# Design review: a minibinder against a DUF4265 domain-containing protein

Target, from an Actinomycetes DUF4265 domain-containing protein: MVFELETDAGGWPPVSSERVWAIGLGNDLYRVDNVPWFVRDLSVGDVVRAKAAGPDLNPVFVEMVERSDHVTIRLICRRQGPLEGDLARSLQPFTALGVYGEGAPQYGMLALDIAPSAPLDAIVATLRRGSEDGSWEYEEGRITQAWIEATAS

Starting minibinder, 92 residues: RRVTVFPAVFFLFYFLSREFGPDYEFELDVIDVEYLTDDVVVVNAELTAYDLNADSDSPDRMDADLYYDAATGLFTIYDADTGELLFERRRR

In silico complex, binder last:
Amino acid sequence: MVFELETDAGGWPPVSSERVWAIGLGNDLYRVDNVPWFVRDLSVGDVVRAKAAGPDLNPVFVEMVERSDHVTIRLICRRQGPLEGDLARSLQPFTALGVYGEGAPQYGMLALDIAPSAPLDAIVATLRRGSEDGSWEYEEGRITQAWIEATAS
Amino acid sequence: RRVTVFPAVFFLFYFLSREFGPDYEFELDVIDVEYLTDDVVVVNAELTAYDLNADSDSPDRMDADLYYDAATGLFTIYDADTGELLFERRRR
């Protein structure tokens, strides 16, 4: 399915849409099935309504229907840091915690899908350690109340 | 800290798209990030542009410094080797 993107005054993103894998549930409902790179406030497992503008077109996002409890985090990896900007090395500590992630080497970025059953306190600590030692910068794409509680220390 | 690095990194891609146009593909390698104040971040990055129509794999590369002031919305890009101002734009 397709999410339309609004290019900001700075020209980002350089594309007008992002294609996201989704599982059709019927009745124009879809469950998001991969981690978004650019779409804000979206997570794996979210249920959305989408409609095709024509018979040959992918469904286009219309509205959020149901939030999952998954968290979306994005990282920019830094070459000067201890992991030398290496996406695979930067992902490894999260994979070790059961986090699923995808790399975008063109942008030097990682996108993380964090299930609600994941060890949120350990993941938060890992993110903070890497931010502190210069391994990456990160942003919260979509967070949950459980995540907010895990960041409160 | 009030400023985040993500708008700055995204602005570097905007600069590349404007400088080179649609026949190029880009890569960005963030080297370092420095927060000068709560509102100002500096990003040092290696920028690479690939000509999609070229028969050679000899891409254009440069080292840039981008200043982003979140309080004013000002983006300023310098050539990191020469110090030359390359581009400036206000977001707001």

The site comprised target strand residues R74 to I76 and E137 to E139, with loops around W12, R79 and Q106. The binder's first helix placed F6 against the strands and F10 and F13 against target W12. Its first strand made backbone hydrogen bonds to target Q106, R79 and Q80, while its acidic side chains paired with target R78 and R79.

All structures and outcomes here were computed with a structural model and remain unverified by measurement. Each step applied mutations to the reference, meaning the best design up to that point.

## 1. F6H + F10I + I31L

F6H + F10I + I31L was predicted to be severely damaging. In the reference, helix residue F6 lay across the target's strands, F10 touched target W12, and strand residue I31 met target R79 and Q80. The variant could not be placed reliably. A smaller, polar histidine may fill the F6 site poorly, though its effect was not isolated.

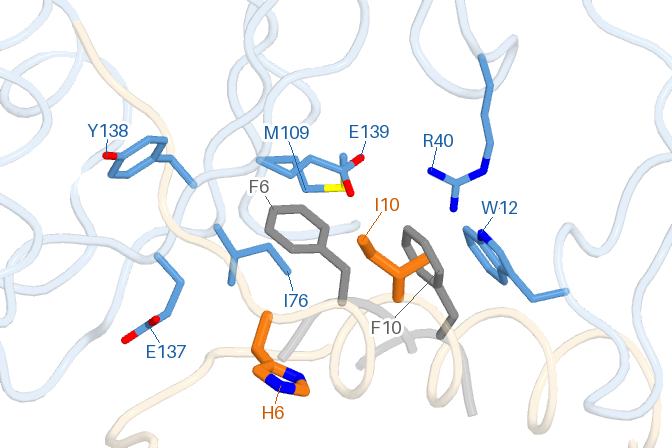
F6H and F10I overlaid on the reference pose near target W12, I76 and Y138, with old side chains gray, new ones orange and target residues blue. Dashes in these pictures mark polar contacts in a single prediction; a bond that most other predictions lack is treated as absent in the text.

## 2. F10S + E25T + E46Q

F10S + E25T + E46Q was expected to give a weaker binder. Previously, F10 rested on target W12, E25 in the first strand grazed target Q106, and E46 in the second formed a salt bridge with target R79. The new binding geometry was uncertain, but losing either the aromatic ring or the charge pair could account for the decline.

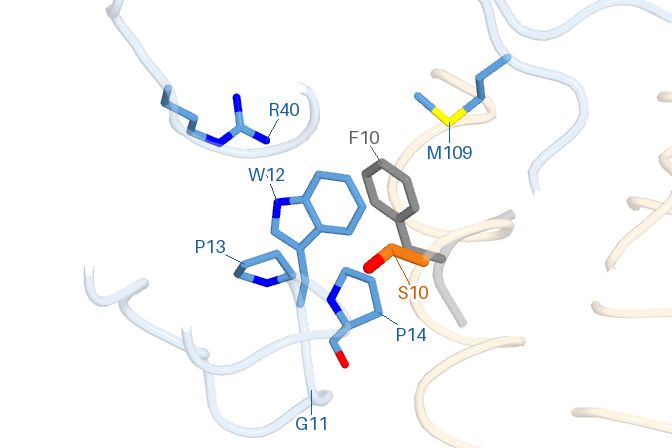
F10S beside target W12, P13 and P14.

## 3. F6H + I31Q + V33L

The calculation strongly disfavored F6H + I31Q + V33L. Polar residues replaced F6 on the target's strands and I31 beside target R79 and Q80, while leucine replaced the valine against target R78 and E137. No dependable complex emerged. The recurrence of F6H cast suspicion on it, although position 31 had also changed both times.

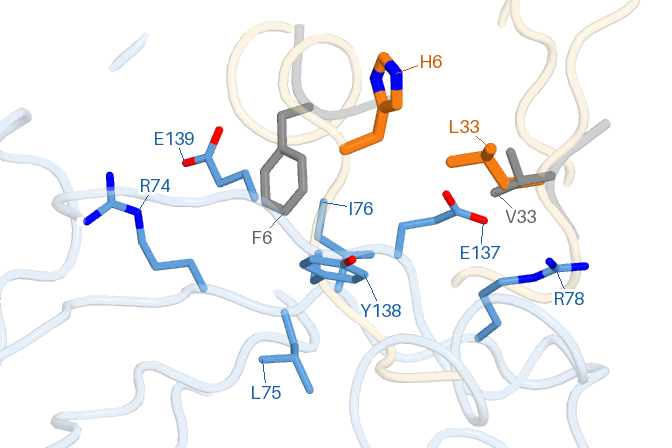
F6H and V33L superimposed on the reference pose, with target I76, R78 and E137.

## 4. F6M + F10P + V33D

The predicted effect of F6M + F10P + V33D was strongly negative. The new contacts were unresolved, and each mutation had a plausible cost. Methionine removed the flat ring lying on the target's strands, proline could distort the helix beside target W12, and aspartate put a negative charge where V33 had touched target E137 as well as R78.

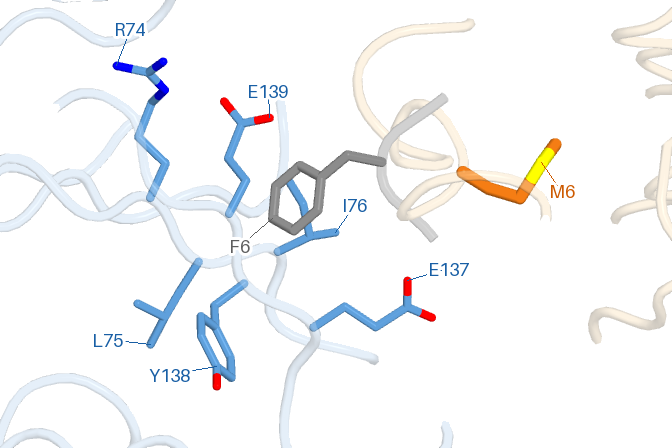
F6M against target R74 to I76 and E137 to E139.

## 5. E27L + D29E + D32G

E27L + D29E + D32G was predicted to be tolerated, but brought no gain and was not kept. Along the binder's first strand, L27 preserved the contact with target Q106, and E29 retained the salt bridge to target R79. G32 gave up the bridge to target R78 and only brushed R78 and Q80, suggesting that this charge pair was dispensable or its loss was offset.

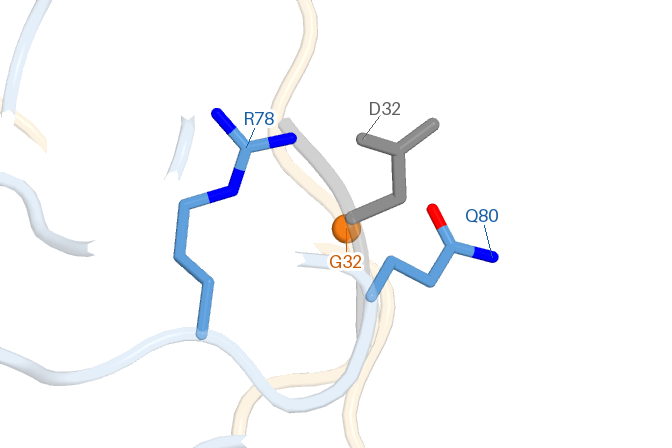
D32G next to target R78 and Q80.

## 6. L28I

L28I was neutral in the calculation, so the reference stood. Both residues made a backbone hydrogen bond with target Q106, an interaction that need not depend on side-chain branching. Binder F13 gained a contact with target P14, without evident benefit.

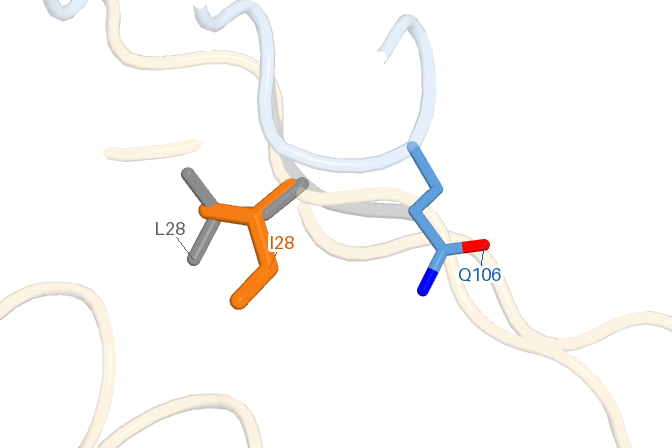
L28I alongside target Q106.

## 7. F11S + D29W + D32Y

F11S + D29W + D32Y was disfavored by the calculation. Helix residue F11 had touched target G10, while D29 and D32 had paired with target R79 and R78, respectively. The variant's position was poorly defined. Exchanging both acids for bulky aromatics may have suited this basic loop less well than the mutations of step 5, which left an acid at 29.

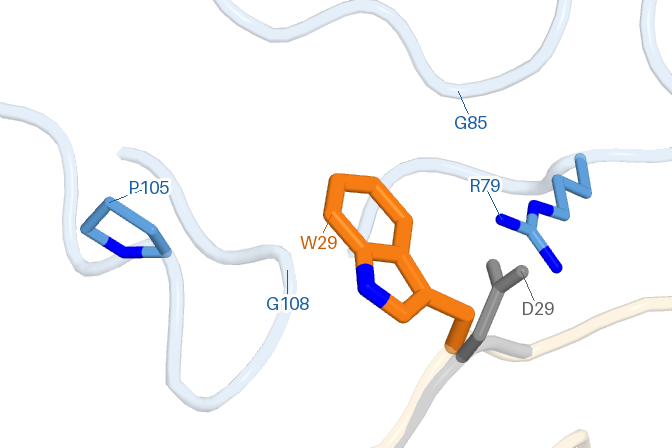
D29W with target R79, P105 and G108.

## 8. F11I

F11I was predicted to be advantageous and entered the reference. The phenylalanine had lain against target G10, whereas the isoleucine made no persistent target contact. Elsewhere, binder F6 gained a contact with target M109. Removing the bulky ring may have let the helix settle more snugly, an indirect benefit.

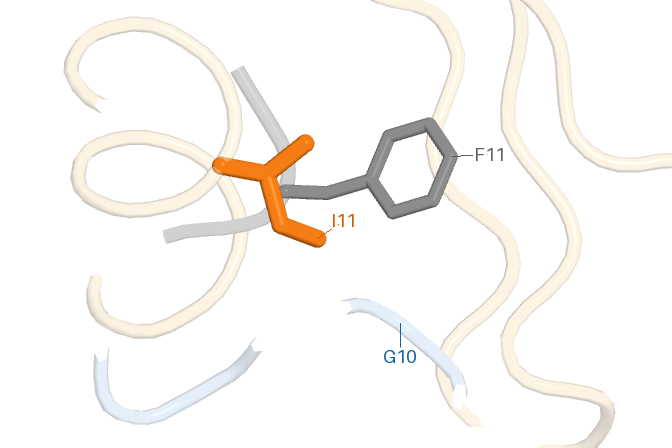
F11I near target G10.

## 9. F13H + L28I + V33I

F13H + L28I + V33I was expected to give a much stronger binder, and all three mutations were carried forward. On the helix, H13 kept its predecessor's contacts with target Q106 and Y107. I28 lay against the same pair, retaining a backbone hydrogen bond to target P105 but losing those to Q106 and G108.

In this reference V33 had touched only target E137. The larger I33 also reached target R78, adding packing and a backbone hydrogen bond. Elsewhere, binder V9 met target M109 and binder F75 met target W12, while binder F10 left target Y107. Isoleucine suits a strand and may cover the nonpolar stem of an arginine better than valine, though this step alone could not assign credit.

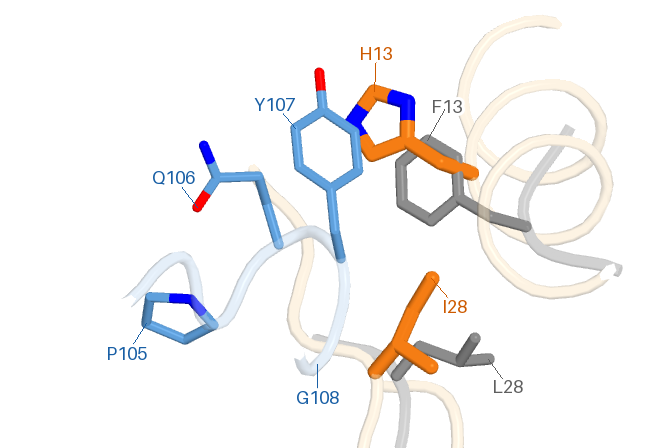
L28I and F13H beside target P105, Q106, Y107 and G108.

## 10. F6W

F6W had a large negative predicted effect. Tryptophan retained most of the phenylalanine's partners, including target I76, M109 and Y138, but lost target E137. Binder V9 moved from target M109 to Y107, binder F10 also met Y107, and binder F75 lost target W12. The larger ring probably shifted the helix, suggesting a site that selects for shape as well as hydrophobicity.

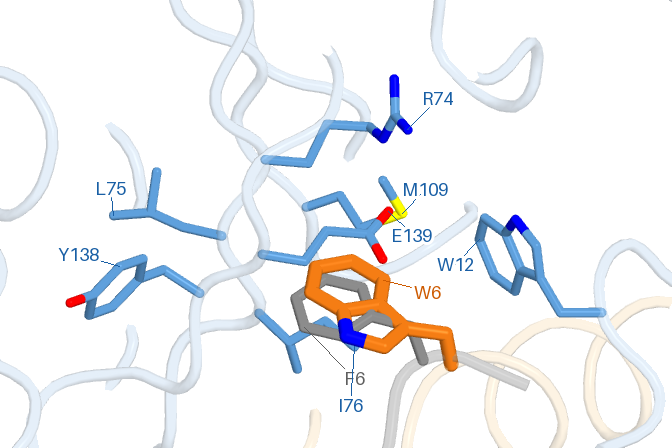
F6W among target R74, I76, M109 and Y138.

## 11. R1E + P7I + V30L

R1E + P7I + V30L was strongly disfavored. Loop residue R1 had no lasting target contact, but P7 had rested on target W12, and V30 had touched target I76 while pairing its backbone with target R79. The model found no convincing placement for the variant. Crowding at 7 or 30 seemed a likelier cause than the charge reversal.

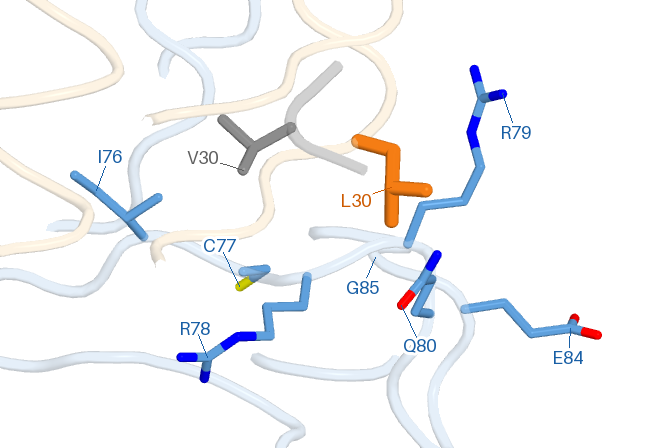
V30L laid onto the reference pose near target I76, C77 and R79.

## 12. I31L + Y35R + R92Y

I31L + Y35R + R92Y was expected to produce a far weaker binder. I31 had made packing contacts and backbone hydrogen bonds with target R79 and Q80, Y35 had hydrogen-bonded to target E137, and terminal R92 had touched target A9. The replacements' contacts could not be established. Leucine may support the strand less well, and a flexible arginine may be a poor substitute for tyrosine despite its complementary charge.

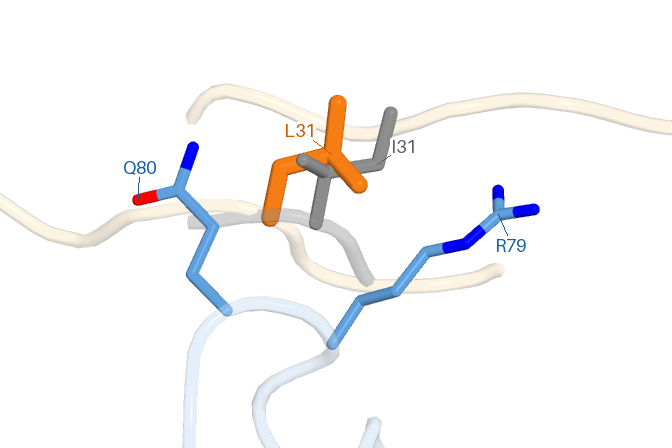
I31L beside target R79 and Q80.

## 13. V5Y + F10S + R92K

V5Y + F10S + R92K was predicted to be highly damaging. V5 had sat against target I76 and E137, F10 against target F38, and R92 against target A9. No reliable arrangement was obtained. Tyrosine might overcrowd position 5, while serine at 10 removed a hydrophobic surface, as in step 2.

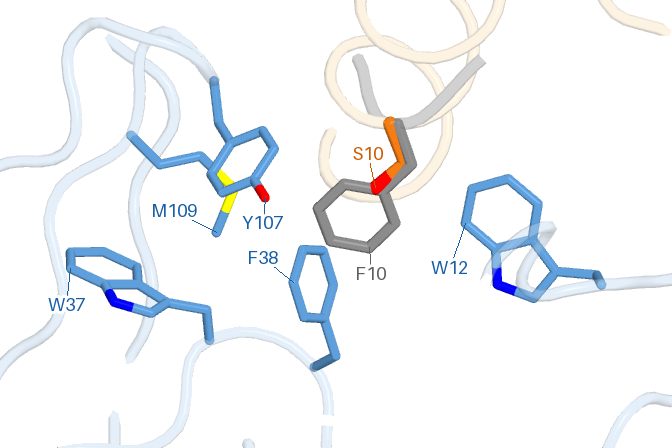
F10S overlaid on the reference pose, with target W12, F38 and Y107.

## 14. P7A + I31Y + I33R

The calculation heavily disfavored P7A + I31Y + I33R. The mutations replaced the proline against target W12 and both isoleucines along target R78 to Q80, leaving the binding mode uncertain. Arginine at 33 could be repelled by target R78, although the other mutations may have contributed.

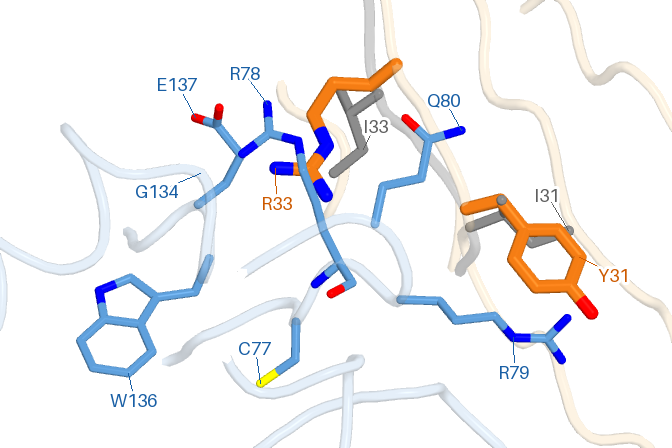
I33R and I31Y superimposed on the reference pose near target R78, R79, Q80 and E137.

## 15. R1D + F6Y + I33V

For R1D + F6Y + I33V, the predicted effect was sharply negative. R1 had been free of stable target contacts, whereas F6 had covered the target's strands and I33 had engaged target R78 and E137. The variant lacked a trustworthy pose. Burying a tyrosine hydroxyl at 6 may be costly, as may shortening residue 33.

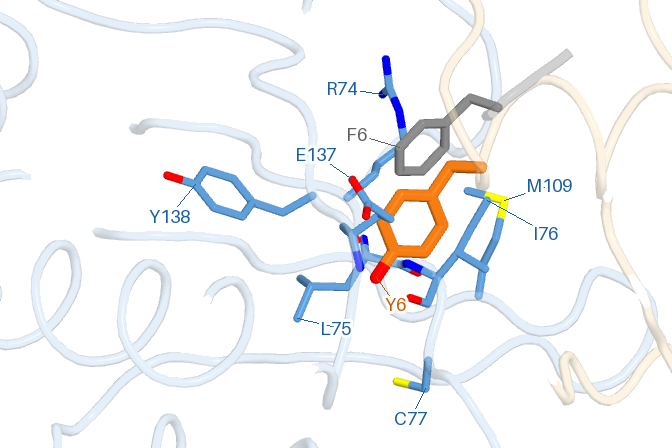
F6Y placed on the reference pose among target R74, I76, M109 and Y138.

## 16. I33V

I33V alone was expected to weaken binding. Valine only skimmed target R78 and E137, the backbone hydrogen bond to R78 disappeared, and binder V9 lost target M109. This reversal supported a contribution from isoleucine's extra carbon in step 9. The decline was smaller than in step 15, implying an additional cost there from F6Y or R1D.

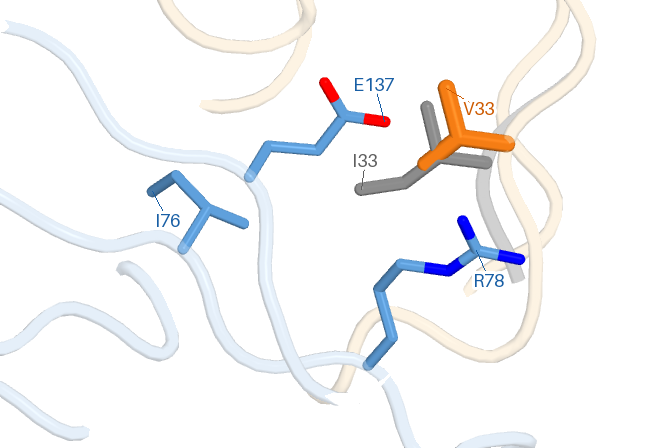
I33V with target I76, R78 and E137.

## 17. V5A + F75Y + R89S

V5A + F75Y + R89S was favored by the calculation and became the reference. On the helix, A5 only grazed target I76 and E137, where valine had packed. Y75 in the fourth strand gave up the contact with target W12, and loop residue S89 lost arginine's faint touch on target G11 and P14. Binder R91 also left target W12. These losses did not explain the improvement.

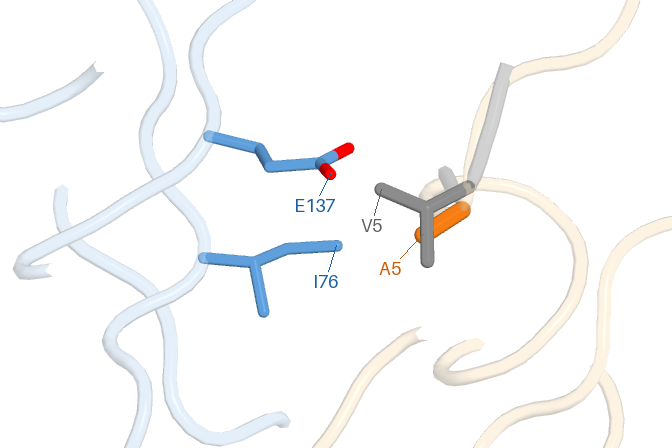
V5A beside target I76 and E137.

## 18. V9I + Y35K + Y68L

V9I + Y35K + Y68L was predicted to be very damaging and was discarded. I9 kept target I76 but exchanged target M109 for Y107. K35 formed a salt bridge with target E137 in place of tyrosine's hydrogen bond and packing, and L68 in the third strand lost glancing contacts with target D8 and W12.

The backbone bond from binder I28 to target P105 moved to Q106, while binder H13 and E27 lost target Q106 and P105, respectively. New contacts from binder A5 to target E137 and binder D29 to target R79 evidently did not compensate. The interface may have slipped into a poorer fit, but no single mutation could be blamed.

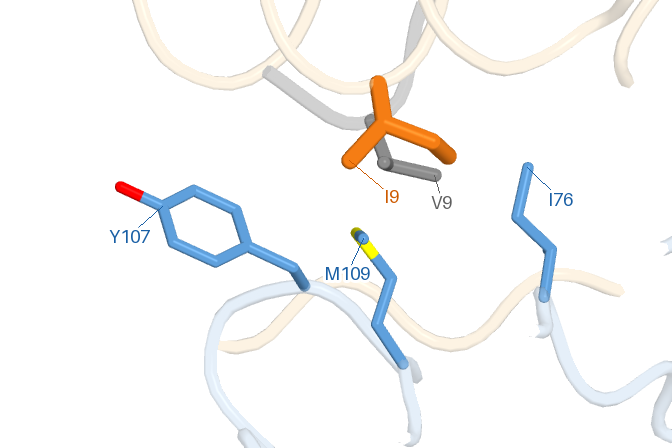
V9I near target I76, Y107 and M109.

## The resulting design

The best design came from step 17 and carried V5A + F11I + F13H + L28I + V33I + F75Y + R89S. It was expected to be a much stronger binder than the start, and its interface was modelled with confidence.

Final sequence: RRVTAFPAVFILHYFLSREFGPDYEFEIDVIDIEYLTDDVVVVNAELTAYDLNADSDSPDRMDADLYYDAATGLYTIYDADTGELLFESRRR

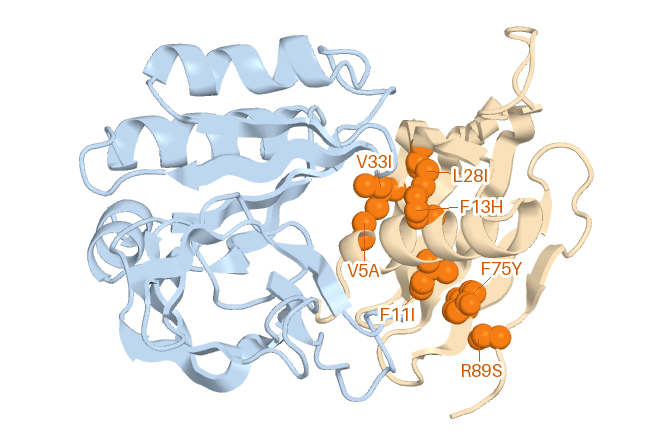
The whole final complex, with the target pale blue, the binder pale orange and side chains that differ from the start as orange spheres.

## What this target wants from a binder

On the binder's helix, the predictions favored phenylalanine at 6, spanning target R74 to I76, M109 and E137 to E139. Around it, the best design kept compact V9 against target I76 and M109, P7 against target W12, and aromatic F10 against target W12, P13 and F38, though these positions were only changed in combinations. Isoleucine was preferred to phenylalanine at 11, and histidine at 13 fitted beside target Q106 and Y107.

Along the binder's first strand, the favored pattern was beta-branched hydrophobic residues. I28, V30 and I31 made backbone hydrogen bonds around target P105 and R79, and isoleucine outperformed valine at 33, against target R78 and E137. Binder Y35 hydrogen-bonded to target E137, and acids at 29 and 46 paired with target R79. The acid at 32 appeared less important.

The predictions argued most directly against tryptophan at 6 and valine at 33. With less certainty, because other mutations accompanied them, they also discouraged other replacements of F6, loss of the ring at 10, substitution of I31, charged residues at 33, basic residues at 35, and removal of the acids facing target R79.